This site on a bacterial transcription factor zinc-finger domain-containing protein mixes acidic and basic side chains with aromatic rings and exposed backbone. A binder has to cover the nonpolar patches while finding partners for the polar groups it takes out of water.

Target: MAPQRYQCPVCGYPDLPEPPYTAESGASYDICPSCGFEFGYDDEARGVTFEEWRAKWVAGGMKWSSRGLSAPPGWDPAAQLRTLGVQ

Starting antibody Fv: VH: QVQLVQSGAEVKKPGASVKVSCKASGYTFTSSRIHWVRQAPGQGLEWMGYIIPNINLTKYAQNFQDRVTMTRDTSISTAYMELSRLRSDDTAVYYCARYYTVTDTEELGIYWGQGTTVTVSS VL: DIVMSQSPSSLSASVGDRVTITCKSSQSLLFPKHGINALAWYQQKPGKSPKLLIYWASSLQSGVPDRFSGSGSGTDFTLTISSLQPEDFATYYCQQLKKGFTFGQGTKLEIK

Modelled complex:
């Protein structure tokens, strides 16, 4: 069985190692390497919505956020975003 | 200038419901969460929940989960809080508040409505 | 929900005094990746809505006098007024901003 991966609800990045939110433990407090959103911090503590963060990330050119993890070869942020179906 | 203007005072009987409105102006209504906080006479502040107007997402405090409904009408920049099955200990001032963060700085701002007095008596 | 406990419940002090108010949370308020503690302090006077003083445990809100300061991390936090002024007699609340938005029960600061 391949390890389960989870999609970022902000930008569509498909390979988060943990679910962003669970009923049992709440937010993961992880940072999406693609868009930089921190689950539990940017939304709960700071009050930023997924749509607001997405819009700023898109307006900023959809740049890869992580400095510690390199973007996958051939990374296509527009294609990634379309997988959310939010347009 | 940011303003939150709430509906007027209400007198209710036990078992009734109350719906308080909060009309926002001076900012983009869908850009910020609206919180609801109440304060009984002589008591502390009690957080009731919030709504994210853009996506109509709500989170309620556990004590209110069964009785509170938070809604909004984005066309008139107005948030609503409805509390059902009222009891005498629901007598309080009810506030709406805009929770605001500046994404380029870490600054946090909170803008409060003027408060709405709800009195529950037989 | 995260429980917030303030002490003392009330405090009598004189103009010019240094006062401290403490707030303890049932769970850590630290966001370790940012080094940020999700705690705010408010001042409330009778008949008025609360006024934000301190956010992220130690950041002073714009327009708040610098005699107010906040400190602490994790579960233990302190609001300090370095030299009490007549306008500082009020009720003070802490609020956690991490999971829910629960308030402490308040501390009433009275003139001696």
């Amino acid at each position: 069985m391949a390890p389960q991966r989870y999609q970022c609800p902000v930008c569509g990045y498909p390979d988060l190692p943990e679910p962003p939110y669970t009923a049992e433990s709440g937010a993961s407090y992880d940072i999406c390497p693609s868009c930089g959103f921190e689950f539990g911090y940017d939304d709960e503590a700071r009050g930023v919505t997924f749509e607001e963060w997405r819009a700023k990330w898109v307006a900023g050119g959809m740049k890869w956020s992580s400095r510690g993890l390199s973007a996958p070869p051939g990374w296509d942020p527009a294609a990634q975003l379309r997988t959310l179906g939010v347009q | 200038q940011v303003q939150l203007v709430q509906s007027g005072a209400e007198v209710k009987k036990p078992g009734a419901s109350v719906k308080v409105s909060c009309k926002a102006s001076g900012y983009t209504f869908t850009s910020s969460r609206i919180h609801w906080v109440r304060q009984a006479p002589g008591q502390g502040l009690e957080w009731m929940g919030y709504i994210i107007p853009n996506i109509n997402l709500t989170k309620y405090a556990q004590n209110f989960q069964d009785r509170v409904t938070m809604t909004r009408d984005t066309s008139i920049s107005t948030a609503y809080m409805e509390l059902s099955r009222l009891r005498s200990d629901d007598t309080a001032v009810y506030y709406c508040a805009r929770y605001y963060t500046v994404t380029d700085t870490e600054e946090l701002g909170i803008y409060w409505g003027q408060g709405t007095t709800v009195t529950v008596s037989s | 929900d995260i429980v917030m406990s303030q002490s003392p419940s009330s405090l009598s002090a004189s103009v010019g005094d240094r006062v401290t108010i403490t707030c303890k949370s049932s769970q850590s308020l630290l966001f370790p990746k940012h080094g940020i503690n999700a705690l705010a302090w408010y001042q409330q006077k009778p008949g008025k809505s609360p006024k934000l003083l301190i956010y992220w445990a130690s950041s002073l809100q714009s327009g708040v006098p610098d005699r107010f300061s906040g400190s602490g991390s994790g579960t233990d936090f302190t609001l300090t007024i370095s030299s009490l002024q007549p306008e500082d007699f009020a009720t003070y609340y802490c609020q956690q901003l991490k999971k829910g938005f629960t308030f402490g029960q308040g501390t009433k600061l009275e003139i001696k």

Numbering is sequential along each chain; binder residues carry VH or VL, and unprefixed residues are the target's. All structures and binding effects were computed, and confirming them would take experiments.

## Candidate 1

With VH Asp104→Tyr + VL His34→Leu, predicted association deteriorated. The aspartate had formed a salt bridge with target Lys56, while the histidine had hydrogen-bonded to Glu38 and rested against Tyr41. The variant could not be placed reliably, so blaming the lost polar pairings remained an inference.

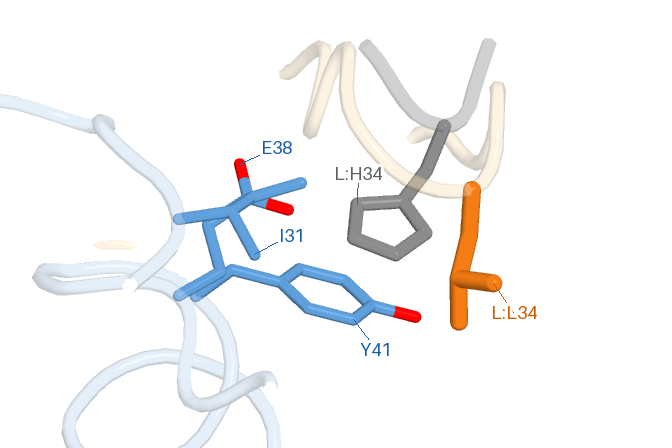
VL His34→Leu is overlaid on the earlier pose, old side chain gray and new orange, with target Ile31, Glu38 and Tyr41 in blue. Only one of the repeated predictions is pictured each time, with dashes for its possible hydrogen bonds; the discussion ignores those that don't recur across predictions.

## Candidate 2

After VL Leu97→Arg, the binder showed a gain in predicted affinity. Leucine had only grazed Glu44 and Ala45; arginine, a long hydrogen-bond donor, reached the Ala45 backbone. The pose also shifted, with VH Arg33 trading backbone hydrogen bonds for a salt bridge to Asp43, so the benefit may have been partly indirect. This candidate became the incumbent.

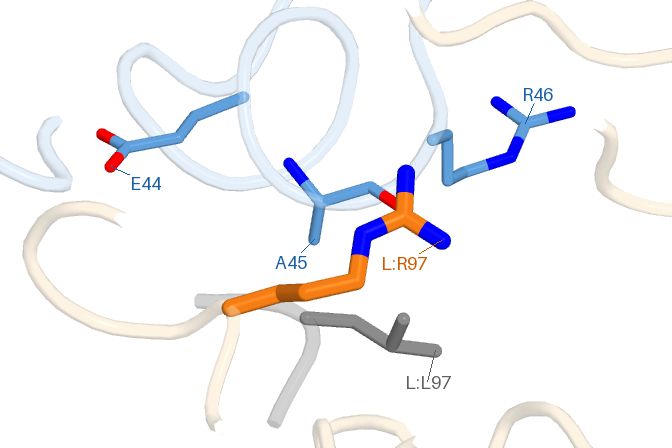
VL Leu97→Arg is shown with target Glu44, Ala45 and Arg46.

## Candidate 3

When VH Ile52→Phe + VH Thr103→Leu was applied, modelled binding went up sharply. Threonine had held no stable contact in the incumbent, whereas leucine nestled against Val48, Glu52, Trp53 and Lys56, its backbone hydrogen-bonding to Glu52. Phenylalanine kept isoleucine's contact with Phe50 but not with Tyr21. Nonpolar burial around the leucine plausibly helped, though neither swap was isolated here. Both were carried forward.

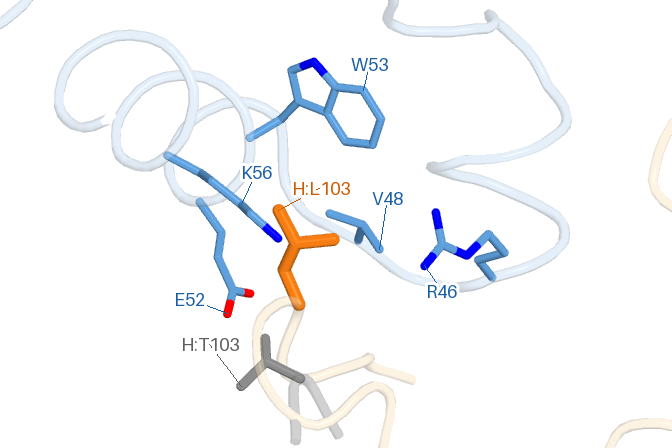
VH Thr103→Leu is shown with target Val48, Glu52, Trp53 and Lys56.

## Candidate 4

Binding was computed for VH Arg33→Asp + VH Leu57→Ile, which hurt it badly. Arginine's salt bridge with Asp43 gave way to a carboxylate near Glu44, and VH Lys59 lost its own bridge to Glu44. The isoleucine touched Thr22 where leucine had touched Tyr21. Charge repulsion was a likely contributor, and the pair was dropped.

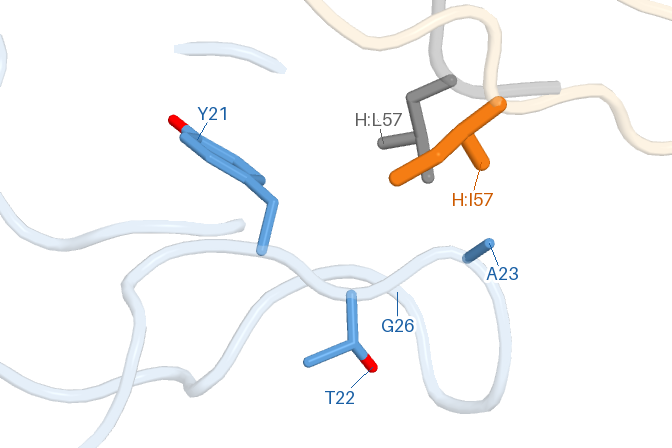
VH Leu57→Ile is shown with target Tyr21, Thr22 and Ala23.

## Candidate 5

VH Leu103→Arg greatly weakened predicted affinity. Arginine gave up leucine's packing and backbone hydrogen bond and merely brushed Ala55, while VH Asp104 lost its salt bridge with Lys56. Despite the nearby Glu52, this patch apparently preferred a compact nonpolar side chain. Leucine stayed.

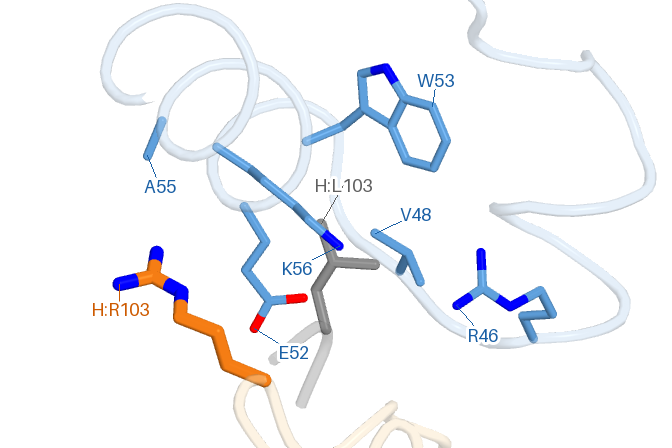
VH Leu103→Arg is shown with target Val48, Glu52, Trp53, Ala55 and Lys56.

## Candidate 6

VH Ile55→Leu + VL Lys98→Ile was evaluated, and the result was modelled as a tighter binder than the incumbent. VH position 55 lay against Tyr21 before and after, and VL position 98 stayed at the fringe of Tyr29. The contacts did not explain the gain. Both swaps entered the incumbent.

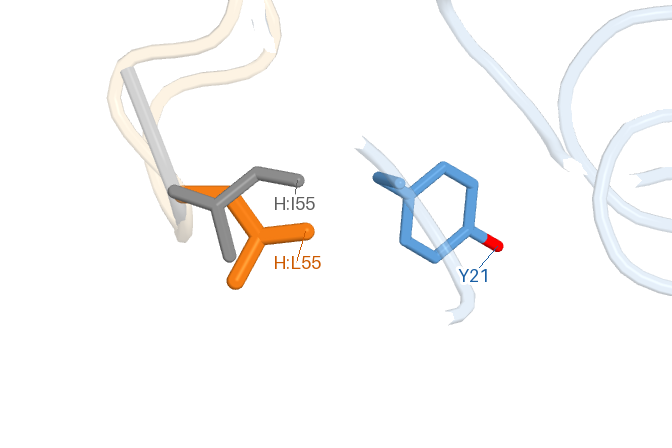
VH Ile55→Leu is shown with target Tyr21.

## Candidate 7

With VH Tyr100→Arg + VL Phe101→Tyr, predicted association deteriorated severely. The original tyrosine had only skimmed Arg46 and Gly47, and arginine added a salt bridge to Glu52. VL position 101 went from packing against Glu44 to hydrogen-bonding with its backbone, while VL Lys33 lost contact with Ile31. The new polar bonds may not have repaid the cost of shedding water. Neither swap was kept.

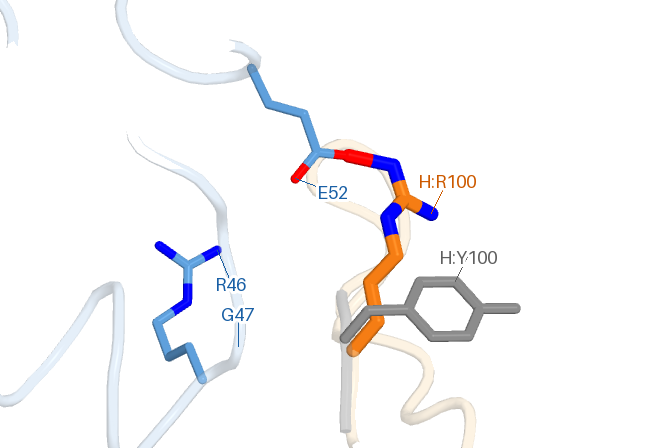
VH Tyr100→Arg is shown with target Arg46, Gly47 and Glu52.

## Candidate 8

After VH Tyr100→Asn, the binder showed a large loss in computed affinity. Asparagine made no lasting target contact. VH Tyr50 and VH Lys59 both let go of Glu44, although VH Arg33 gained a bridge to it. The tyrosine, which was retained, may have supported the loop's shape despite hardly meeting the target, which would also fit the previous result.

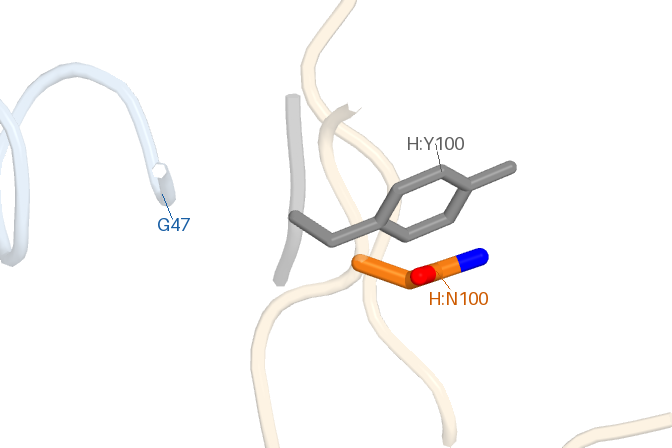
VH Tyr100→Asn is shown with target Gly47.

## Candidate 9

When VH Leu57→Ile + VH Tyr99→Met was applied, predicted binding went down. Isoleucine preserved the Tyr21 contact, and methionine packed against Ala45 where tyrosine had grazed Gly47. However, Glu44 lost its bonds to VH Tyr50 and VH Lys59, and Gly47 its backbone bond to VH Thr101. These losses perhaps outweighed the added packing, and the incumbent stood.

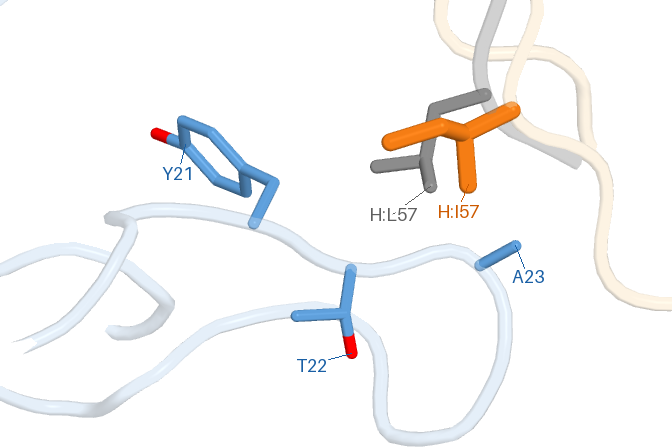
VH Leu57→Ile is shown with target Tyr21, Thr22 and Ala23.

## Candidate 10

Binding was computed for VH Arg33→Tyr, which neither helped nor hurt. Tyrosine replaced the salt bridge to Asp43 with a hydrogen bond and lay against both Asp43 and Glu44. A positive charge thus seemed dispensable if a neutral donor could reach the acid. The incumbent kept arginine.

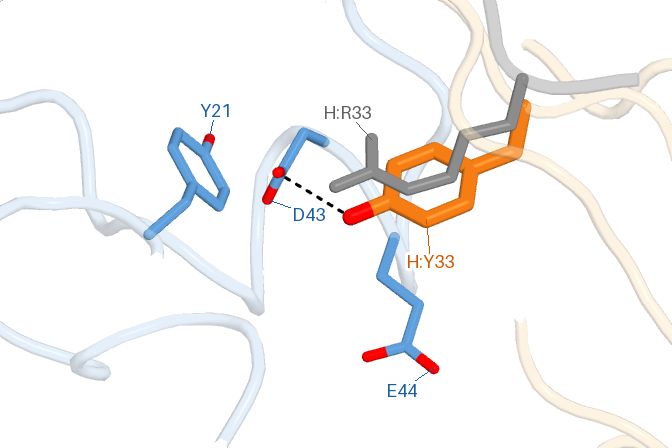
VH Arg33→Tyr is shown with target Tyr21, Asp43 and Glu44.

## Candidate 11

VH Ser32→Ile + VL Ile36→Val weakened predicted affinity. Serine had scarcely reached Thr49, while isoleucine covered Asp43, Gly47, Val48 and Thr49; VL position 36 remained marginal to Tyr41. Meanwhile, VH Tyr50 lost its hydrogen bond to Glu44 and VH Leu57 left Tyr21. The added bulk may have displaced useful contacts, and both swaps were discarded.

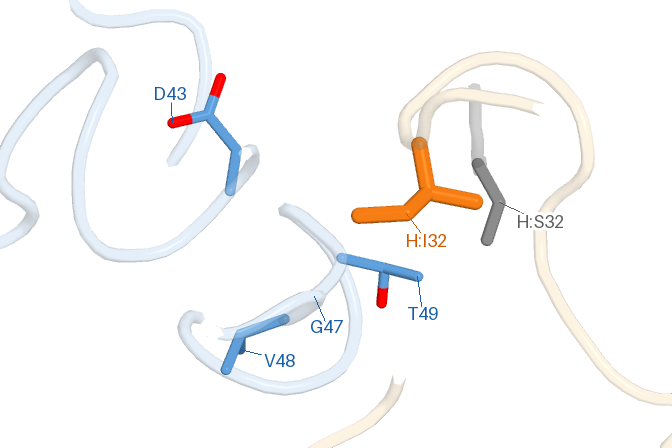
VH Ser32→Ile is shown with target Asp43, Gly47, Val48 and Thr49.

## Candidate 12

VL Ile36→Leu was evaluated, and the result was modelled as about as tight a binder as the incumbent. Both isomers only brushed Tyr41, and a new contact between that ring and VL Trp56 brought no evident benefit. Isoleucine remained.

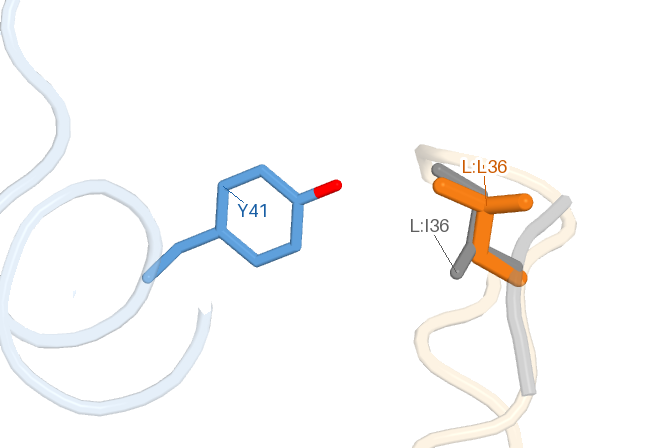
VL Ile36→Leu is shown with target Tyr41.

## Candidate 13

With VH Arg98→Lys, predicted association seemed to hold. Arginine had lightly touched Thr49, and lysine was similarly peripheral to Gly47 and Thr49. The charge was conserved, and contacts gained and lost elsewhere apparently balanced. The swap was not adopted.

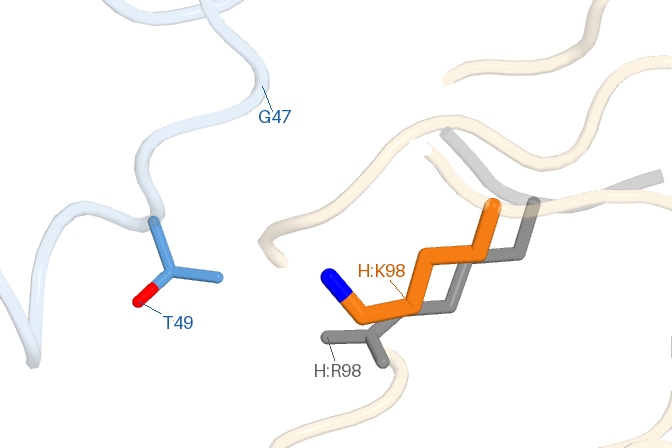
VH Arg98→Lys is shown with target Gly47 and Thr49.

## Candidate 14

After VH Arg33→Asp + VH Leu103→Thr, the binder showed a steep loss in predicted affinity. The swaps removed the arginine that bridged to Asp43 and the leucine that covered the patch around Trp53. No trustworthy pose emerged, so charge repulsion and reduced burial were only plausible explanations. The incumbent was unchanged.

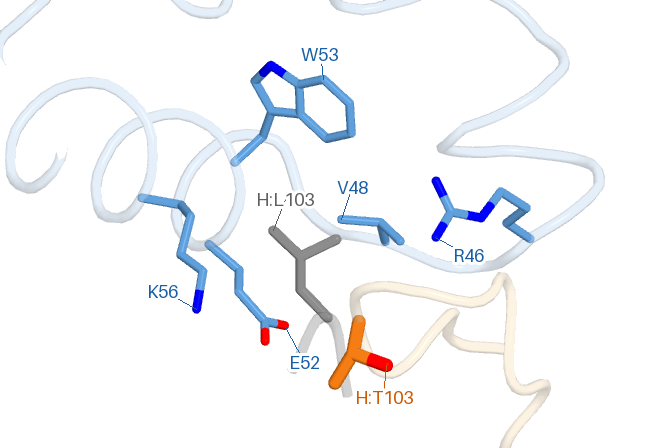
VH Leu103→Thr is overlaid on the earlier pose with target Val48, Glu52, Trp53 and Lys56.

## Candidate 15

When VH Asp104→Gly was applied, computed binding went down. The salt bridge with Lys56 disappeared, as did backbone hydrogen bonds from VH Thr101 to Gly47 and from VH Leu103 to Glu52. Glycine may have loosened the loop as well as removing the charge, and aspartate stayed.

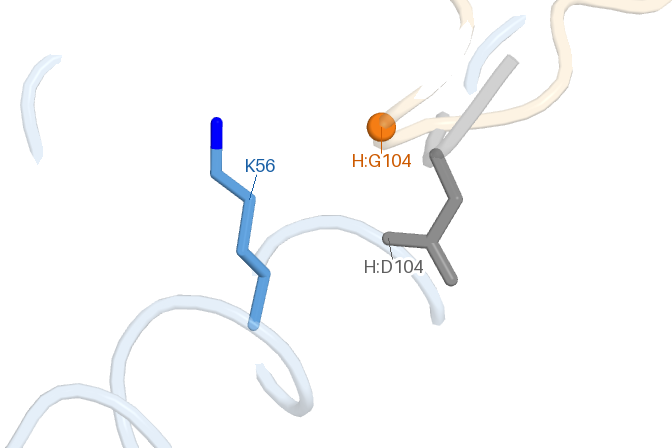
VH Asp104→Gly is shown with target Lys56.

## The resulting design

Candidate 6 was the best overall, with a confidently modelled interface and far better predicted binding than the start. It carried VH Ile52→Phe + VH Ile55→Leu + VH Thr103→Leu + VL Leu97→Arg + VL Lys98→Ile.

Final sequence: VH: QVQLVQSGAEVKKPGASVKVSCKASGYTFTSSRIHWVRQAPGQGLEWMGYIFPNLNLTKYAQNFQDRVTMTRDTSISTAYMELSRLRSDDTAVYYCARYYTVLDTEELGIYWGQGTTVTVSS VL: DIVMSQSPSSLSASVGDRVTITCKSSQSLLFPKHGINALAWYQQKPGKSPKLLIYWASSLQSGVPDRFSGSGSGTDFTLTISSLQPEDFATYYCQQRIKGFTFGQGTKLEIK

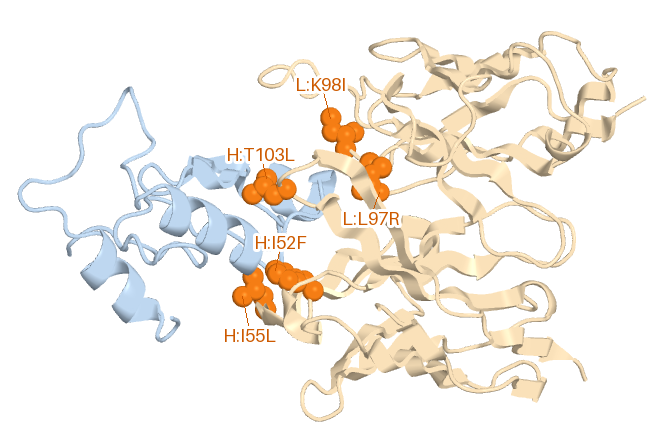
The final complex shows the target in pale blue and the binder in pale orange, with side chains changed from the start as orange spheres.

## What this target wants

The predictions favored leucine at VH 103 against the patch formed by Val48, Glu52, Trp53 and Lys56, with aspartate at VH 104 pairing with Lys56. Around Asp43 and Glu44 they favored donors and positive charges: arginine or tyrosine at VH 33, supported by VH Tyr50 and VH Lys59. Arginine at VL 97 served the Ala45 backbone. Nonpolar side chains covered the target's rings, with VH Phe52 on Phe50, VH Leu55 and VH Leu57 on Tyr21, and VL Phe31 on Tyr41, while VL Lys33 and VL His34 engaged Glu38.

The predictions disfavored arginine at VH 103, removing the acid at VH 104, and trading VH Tyr100 for a nonaromatic polar residue. Aspartate at VH 33 and isoleucine at VH 32 or VH 57 also looked risky, although each appeared only in paired swaps. Added contacts were a poor guide to predicted affinity when existing bonds to Glu44 were lost in exchange.